User: What surface does this nanobody cover on its target, the DnaA helix-turn-helix protein from Bosea lathyri?

Target: MGLQVNARLQHEIALMAARFRVEPEDIVGRSRLRMAGKARRAVWSRLVTRYPGGAFGIAALAQMFDRTPEAIRRGIEHHRSKRKYWKRPKTRKGKPS

Starting nanobody: QVQLVESGGRLVQTGGSLRLSCAASGDTFNIISMGWFRQAPGKEREFVAAIFFIDDITYYADSVAGRFTISRDNAKNTVALQMNSLKPEDTAIYYCAAFASLGPLRVKTYWGQGTQVTVSS

Modelled complex:
């Protein structure tokens, strides 16, 4: 994993950990805390949306987080489905506001 | 270890402006991004703004977009938050955060002590 890719991953993990009031380790690992799951799915969705072109595709995220590609895809779909009832989703802007 | 010191918080009238500053000191070479969060009495801490150091991409909460600007001075390890068109809803303690890389998939978050911003009607 290249240095810039790793730093972008770490940035998103840290930002979502702070936003959802969990530890970065909760996002990286398999914590079952409700807010850790929400933060992790937000990280996956933001990385896929914000960095198109393959560095953070489904397969790459699966390898990085030690998940199946289907688990990543389902997590992103779950995150996006909760946001479809909002007028302005946080993760659908080019750069999050 | 990283130490963060916020400054600039004060009482200001609705429609006014403030500039907050956050200076990082200590082992700052691994900092990959910095940002601001805020917490109003009786509310959960919320994200305000962040800047990613590799490409200077900035991020804002919807509630402050277009009114607040985050910037940094690499030579000083300082980030600033310019807050314009302030509203009473912006009243909060503003906390600086720094995110430091500890290795693959490992990151540490450092917090400042906070600076009070009060926006009067």

Model: It mainly covers a helix running from the target's Gln4 to Arg19, with Gln10 and His11 near the middle. CDR1 sits by His11, CDR2 reaches Arg8, Arg50 and Tyr51, CDR3 lies across Gln10 toward Val28, and the framework covers Leu15 and Ala18. Numbering is sequential along each chain, without an antibody scheme. All structures and binding outcomes here are predictions, with no measured affinities behind them.

User: What does S33D/R106S do to the starting design?

Model: It brings a large predicted loss. Originally, Ser33 in CDR1 nestles against the target's His11 and hydrogen-bonds to it, while Arg106 in CDR3 bonds to the target's Gln10 through its backbone. The mutant has no reliable placement, so its contacts are unknown.

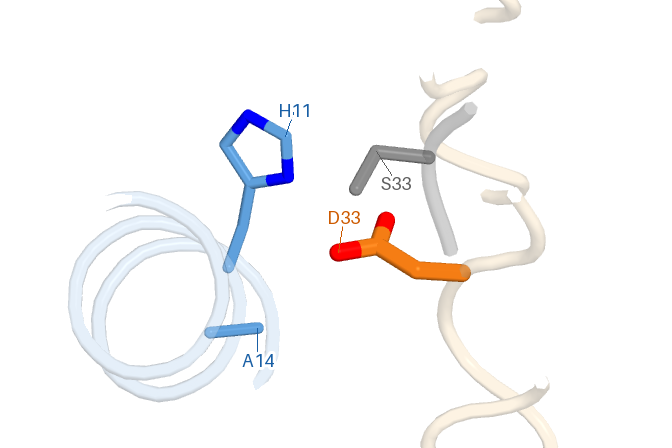
S33D beside the target's His11 and Ala14, with the old side chain gray, the new one orange and target residues blue. These views use one predicted model apiece and draw its polar contacts as dashes; the text goes by what most predictions agree on, which may be fewer bonds.

User: And R106T alone?

Model: Predicted binding is about unchanged, and the starting design stays. Thr106 only grazes the target's Gln10, but the backbone of the binder's Pro104 picks up a hydrogen bond there. The arginine side chain seems dispensable.

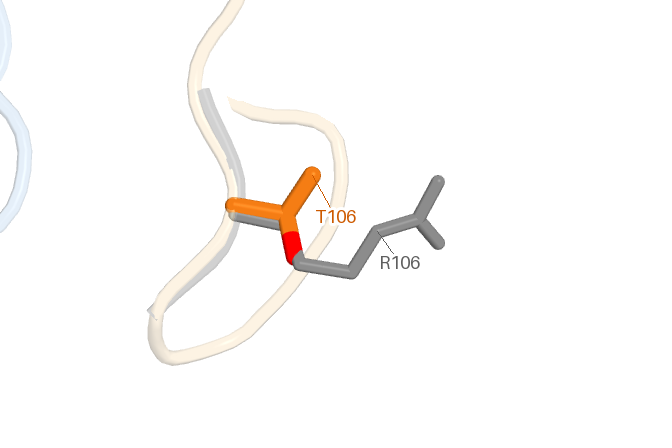
R106T, with no target residue near enough to draw.

User: How does S101N fare?

Model: The predicted loss is large. Ser101 in CDR3 hydrogen-bonds to the target's Gln10, and the mutant cannot be positioned with confidence. Asparagine can form hydrogen bonds too, so its extra bulk may be the difficulty.

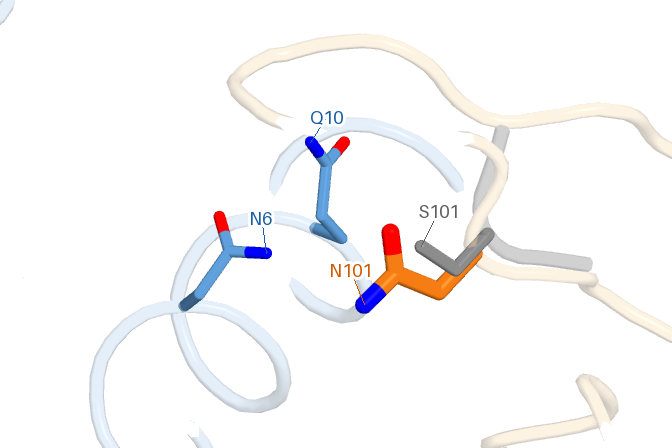
S101N with the target's Asn6 and Gln10.

User: What about D55H/R106P?

Model: This pair gives a large predicted loss, with no dependable pose. Histidine removes the charge that Asp55 in CDR2 uses for a salt bridge with the target's Arg8. Proline constrains CDR3 where Arg106's backbone bonded to the target's Gln10. Either could matter.

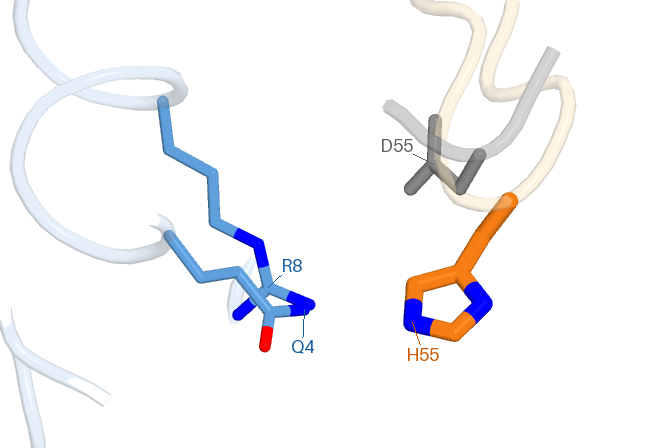
D55H with the target's Gln4 and Arg8.

User: And S33D/P104V?

Model: A large loss is predicted, and the binding position is uncertain. Pro104 in CDR3 only brushed the target's Asn6 and Gln10, whereas Ser33 bonded to its His11. That makes the aspartate a suspect, though removing proline could also loosen the loop.

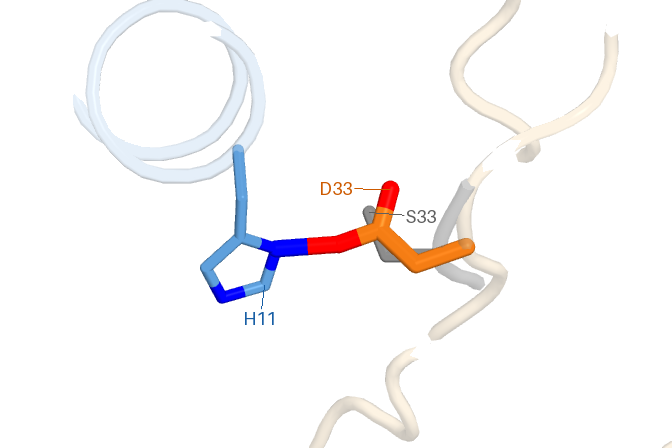
S33D with the target's His11.

User: What happens with I57E?

Model: It yields a predicted gain and becomes the best design so far. Ile57 in CDR2 had no consistent contact. Glu57 forms salt bridges with the target's Arg8 and Arg50 and a hydrogen bond with its Tyr51. A negative charge appears well suited to this basic patch.

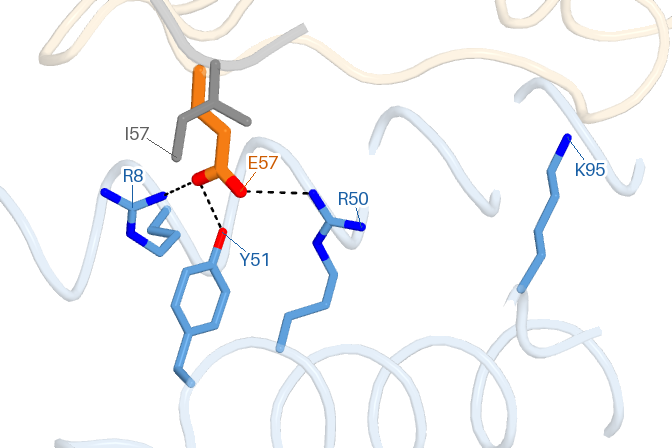
I57E with the target's Arg8, Arg50, Tyr51 and Lys95.

User: With Glu57 in place, what does F99M/G103R do?

Model: The result is a large predicted loss. In CDR3, Phe99 covered the target's Ala14, Leu15 and Ala18, while Met99 reaches only Ala14. Arg103 keeps glycine's backbone bond to the target's Gln10, and the binder's Leu105 adds one to Asn6. Reduced nonpolar coverage is a plausible cause, though the mutations are not separated.

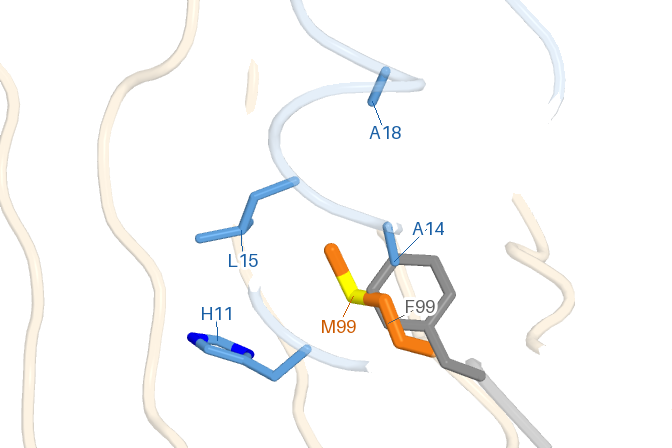
F99M with the target's His11, Ala14, Leu15 and Ala18.

User: How about I32S/Y59P?

Model: That is a large predicted loss, without a trustworthy pose. Ile32 in CDR1 lay against the target's Ala7, Gln10 and His11. Tyr59 in CDR2 rested on its His11 and Arg50 and bonded to Tyr51. Both replacements offer less surface, and proline may distort the strand.

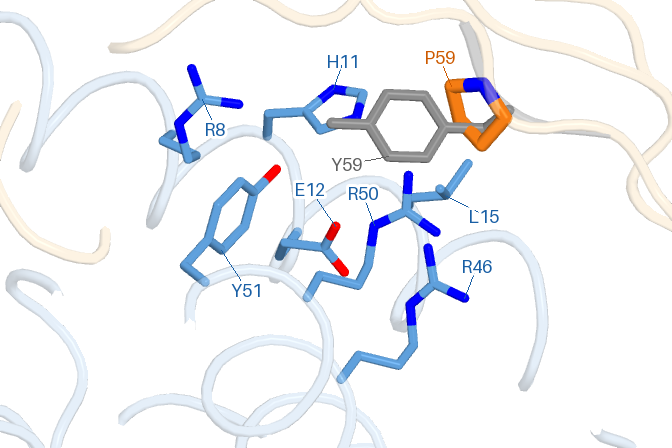
Y59P, laid onto the earlier design's pose, with the target's Arg8, His11, Glu12, Leu15, Arg46, Arg50 and Tyr51.

User: And I32V/F52L?

Model: A predicted gain makes this the best design so far. Val32 only skims the target's Gln10 and His11, and Leu52 in CDR2 keeps phenylalanine's contacts with Ala7 and His11 but leaves Arg8. The binder's Ile54, Asp55 and Glu57 gain contacts with the target's Leu3, Gln4 and Arg50, respectively, while Arg106 and Val107 lose theirs with Gln10. Smaller nonpolar side chains may let CDR2 settle closer.

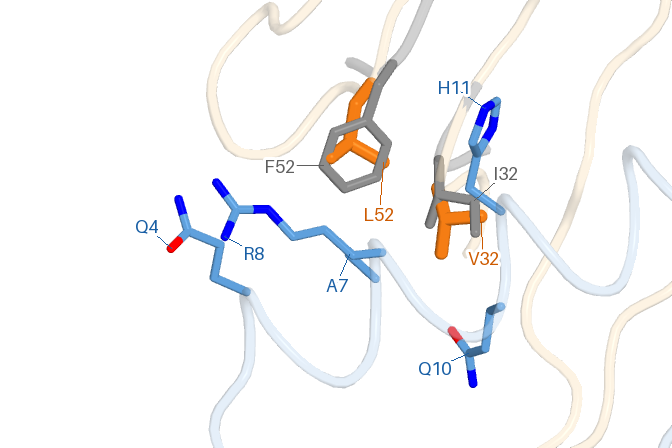
F52L and I32V with the target's Gln4, Ala7, Arg8, Gln10 and His11.

User: From there, what does V32G/P104L give?

Model: It gives a predicted loss. Gly32 lacks valine's light contact with the target's Gln10 and His11. Leu104 forms a backbone bond to Gln10, but the binder's Gly103 loses its own. Both mutations could add flexibility, which these contacts cannot establish.

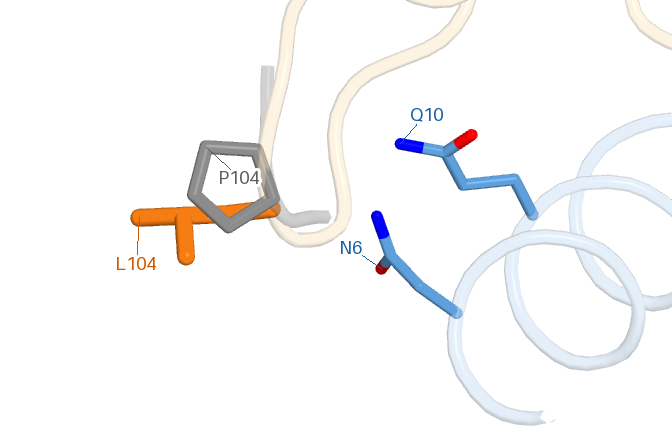
P104L with the target's Asn6 and Gln10.

User: What about A50L?

Model: The prediction is a large loss. Ala50 in CDR2 sits just within reach of the target's His11, and the mutant finds no convincing placement. There is probably too little room for leucine.

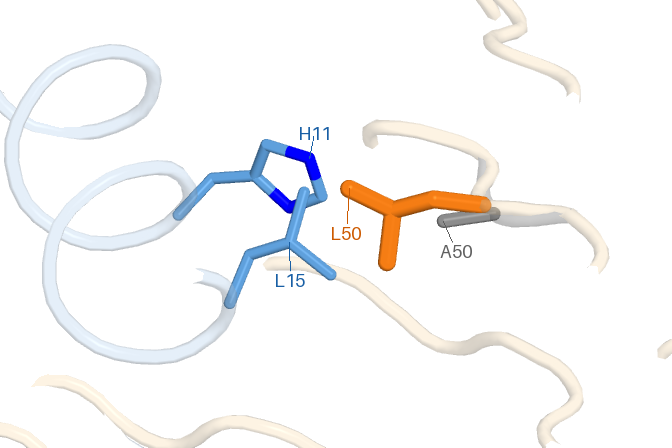
A50L, laid onto the earlier design's pose, with the target's His11 and Leu15.

User: And L52M/D55S?

Model: A loss is predicted. Met52 adds contact with the target's Arg8, but Ser55 gives up aspartate's salt bridge to Arg8 and hydrogen bond to Gln4. The binder's Glu57 also loses the target's Arg50 and Tyr51, so a weakened polar network may be responsible.

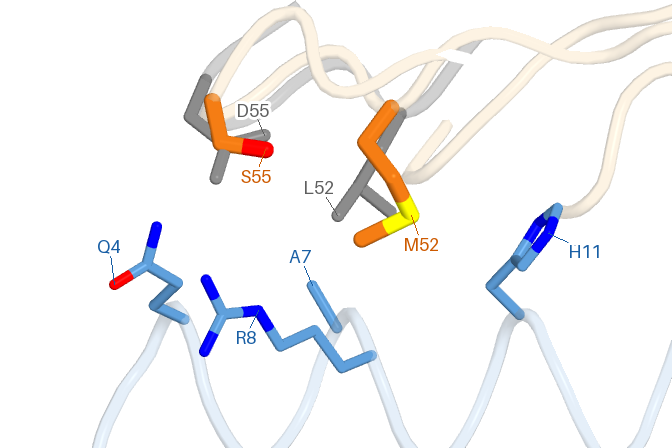
L52M and D55S with the target's Gln4, Ala7, Arg8 and His11.

User: How does S33D/I54L turn out?

Model: It shows a large predicted loss and no settled pose. Ile54 in CDR2 touched the target's Leu3, Gln4 and Ala7, and Ser33 bonded to its His11. Every mutant with Asp33 has fared this way, although each carries another mutation.

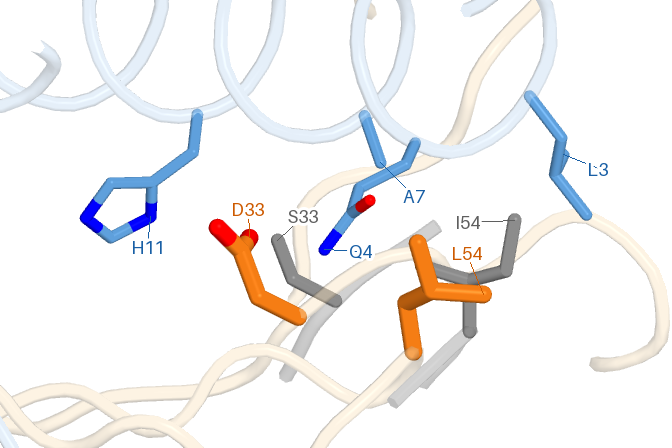
I54L and S33D with the target's Leu3, Gln4, Ala7 and His11.

User: And S33R by itself?

Model: Alone, it causes a large predicted loss. Serine's snug hydrogen bond to the target's His11 is replaced by an arrangement that cannot be modelled reliably. With both charges faring poorly, the site probably needs something small and neutral.

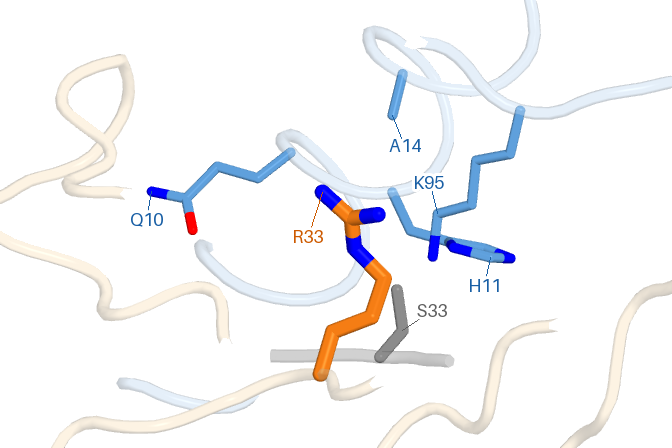
S33R with the target's Gln10, His11, Ala14 and Lys95.

User: What does F99L do?

Model: It leads to a predicted loss. Phe99 spanned the target's His11, Ala14 and Leu15, whereas Leu99 meets Gln10 and Ala14. The binder's Ser33 also loses its hold on His11. The aromatic ring may both cover the helix and support that neighbouring bond.

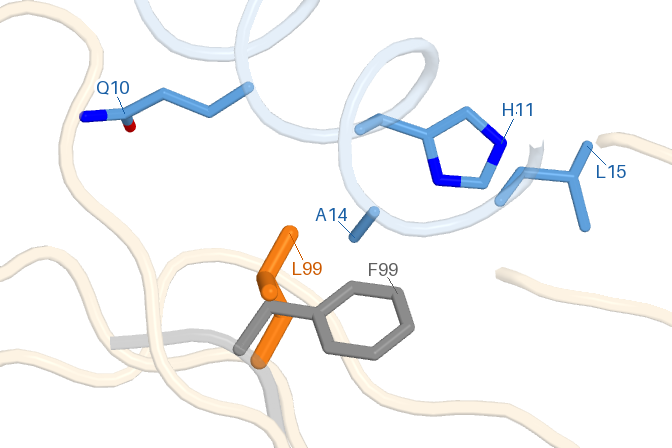
F99L with the target's Gln10, His11, Ala14 and Leu15.

User: What about S101G/L105I?

Model: This mutant earns a predicted gain and is now the best design so far. Gly101 gives up serine's hydrogen bond to the target's Gln10. At the CDR3 tip, Ile105 keeps leucine's contacts with the target's Leu9 and Val28 and adds Ile13 and Phe65. Filling that hydrophobic pocket more fully may outweigh the lost bond, though neither mutation is tested alone.

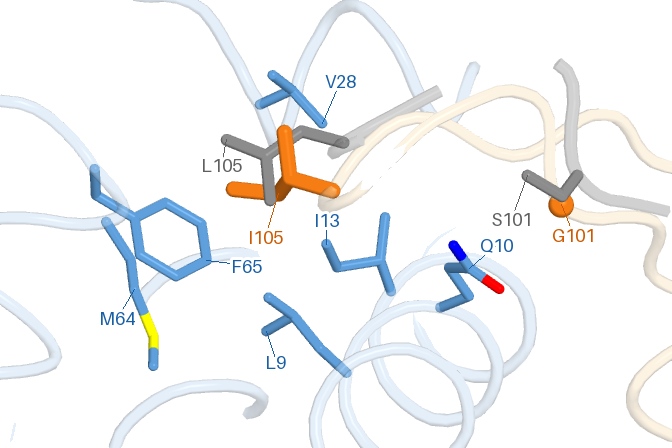
L105I and S101G with the target's Leu9, Gln10, Ile13, Val28, Met64 and Phe65.

User: On that design, how does I54E/G101T do?

Model: It comes out as a large predicted loss. Glu54 trades isoleucine's nonpolar contact with the target's Ala7 and Arg8 for a salt bridge to Arg8, and Thr101 bonds to Gln10. However, the binder's Ile105 and Val107 both leave the target's Ile13. The new polar bonds apparently do not repay the lost packing.

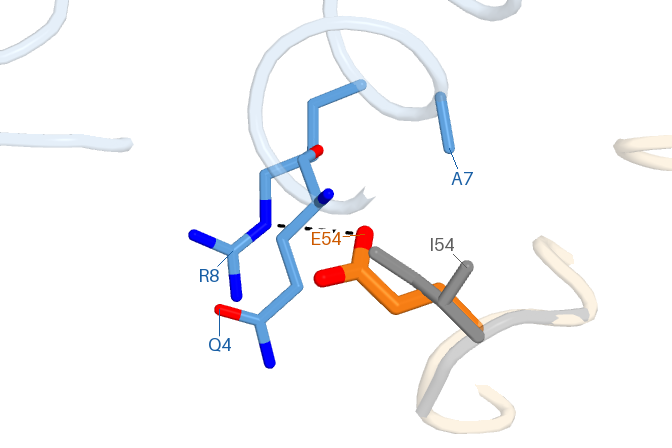
I54E with the target's Gln4, Ala7 and Arg8.

User: And I54R/D55E?

Model: The pair produces a predicted loss. Arg54 leaves the target's Gln4, Ala7 and Arg8 and merely brushes Leu3. Glu55 touches Gln4 but lacks aspartate's bridge to Arg8, and the binder's Glu57 loses its bridge to Arg50. Keeping the negative charge at position 55 does not preserve the network here.

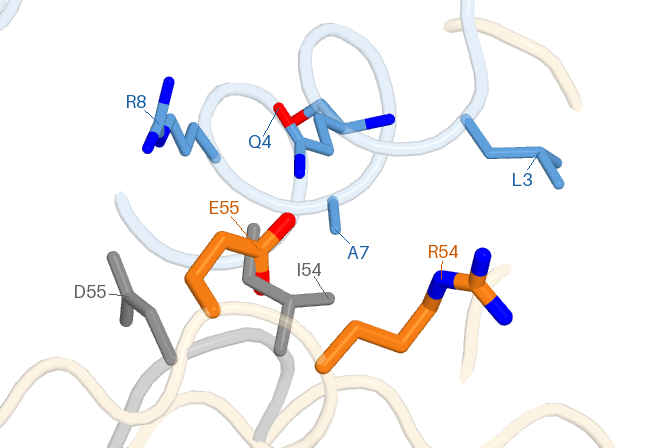
I54R and D55E with the target's Leu3, Gln4, Ala7 and Arg8.

User: What does G101V do?

Model: A large predicted loss follows. Val101 presses against the target's Gln10, which glycine scarcely reached. The binder's Pro104 loses its backbone bond to Gln10, and Ile105 loses the target's Ile13 and Phe65. Bulk here probably displaces the loop, consistent with the asparagine and threonine mutants.

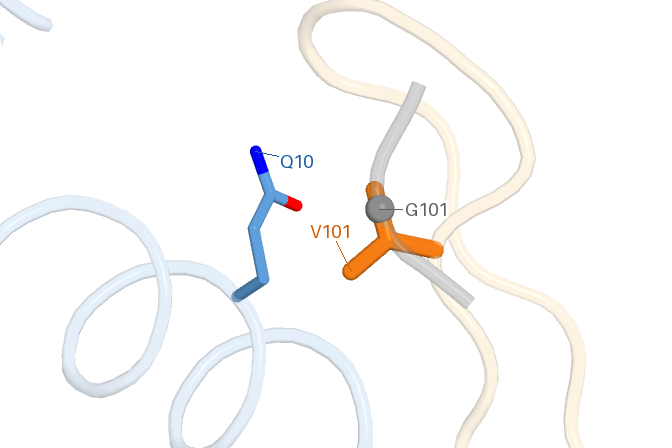
G101V with the target's Gln10.

User: Which design is best overall?

Model: The one carrying I32V/F52L/I57E/S101G/L105I, which shows a large predicted gain over the start and a confidently modelled interface.

Final nanobody: QVQLVESGGRLVQTGGSLRLSCAASGDTFNIVSMGWFRQAPGKEREFVAAILFIDDETYYADSVAGRFTISRDNAKNTVALQMNSLKPEDTAIYYCAAFAGLGPIRVKTYWGQGTQVTVSS

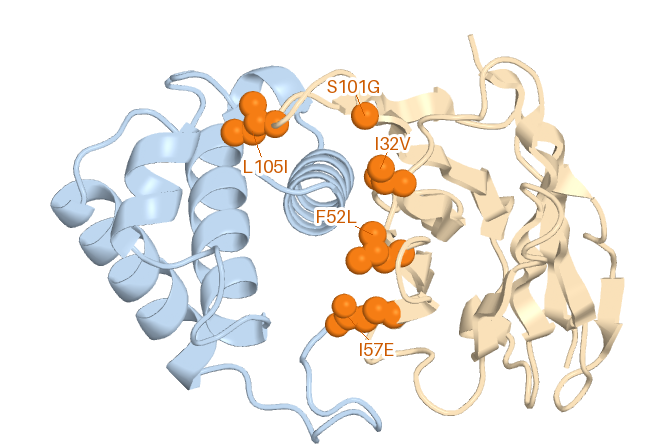
The final complex, with the target pale blue, the binder pale orange and side chains that differ from the start as orange spheres.

User: So what does this target want from a binder?

Model: Around the target's His11, the predictions favor a small hydrogen-bonding Ser33, a small Ala50 and moderate nonpolar side chains at binder positions 32 and 52. Aromatic Phe99 covers the target's Ala14 and Leu15, while Tyr59 rests against His11 and Arg50.

For the basic patch of Arg8, Arg50 and Lys95, they favor the binder's acidic Asp55 and Glu57, with nonpolar Ile54 alongside. In CDR3, they favor glycine or serine at 101, backbone bonds to the target's Gln10, and Ile105 in the pocket formed by Leu9, Ile13, Val28 and Phe65.

They disfavor charge at binder position 33, bulk at 50 or 101, and losing the ring at 99. On evidence from paired mutations only, they also argue against charging position 54 or replacing Asp55.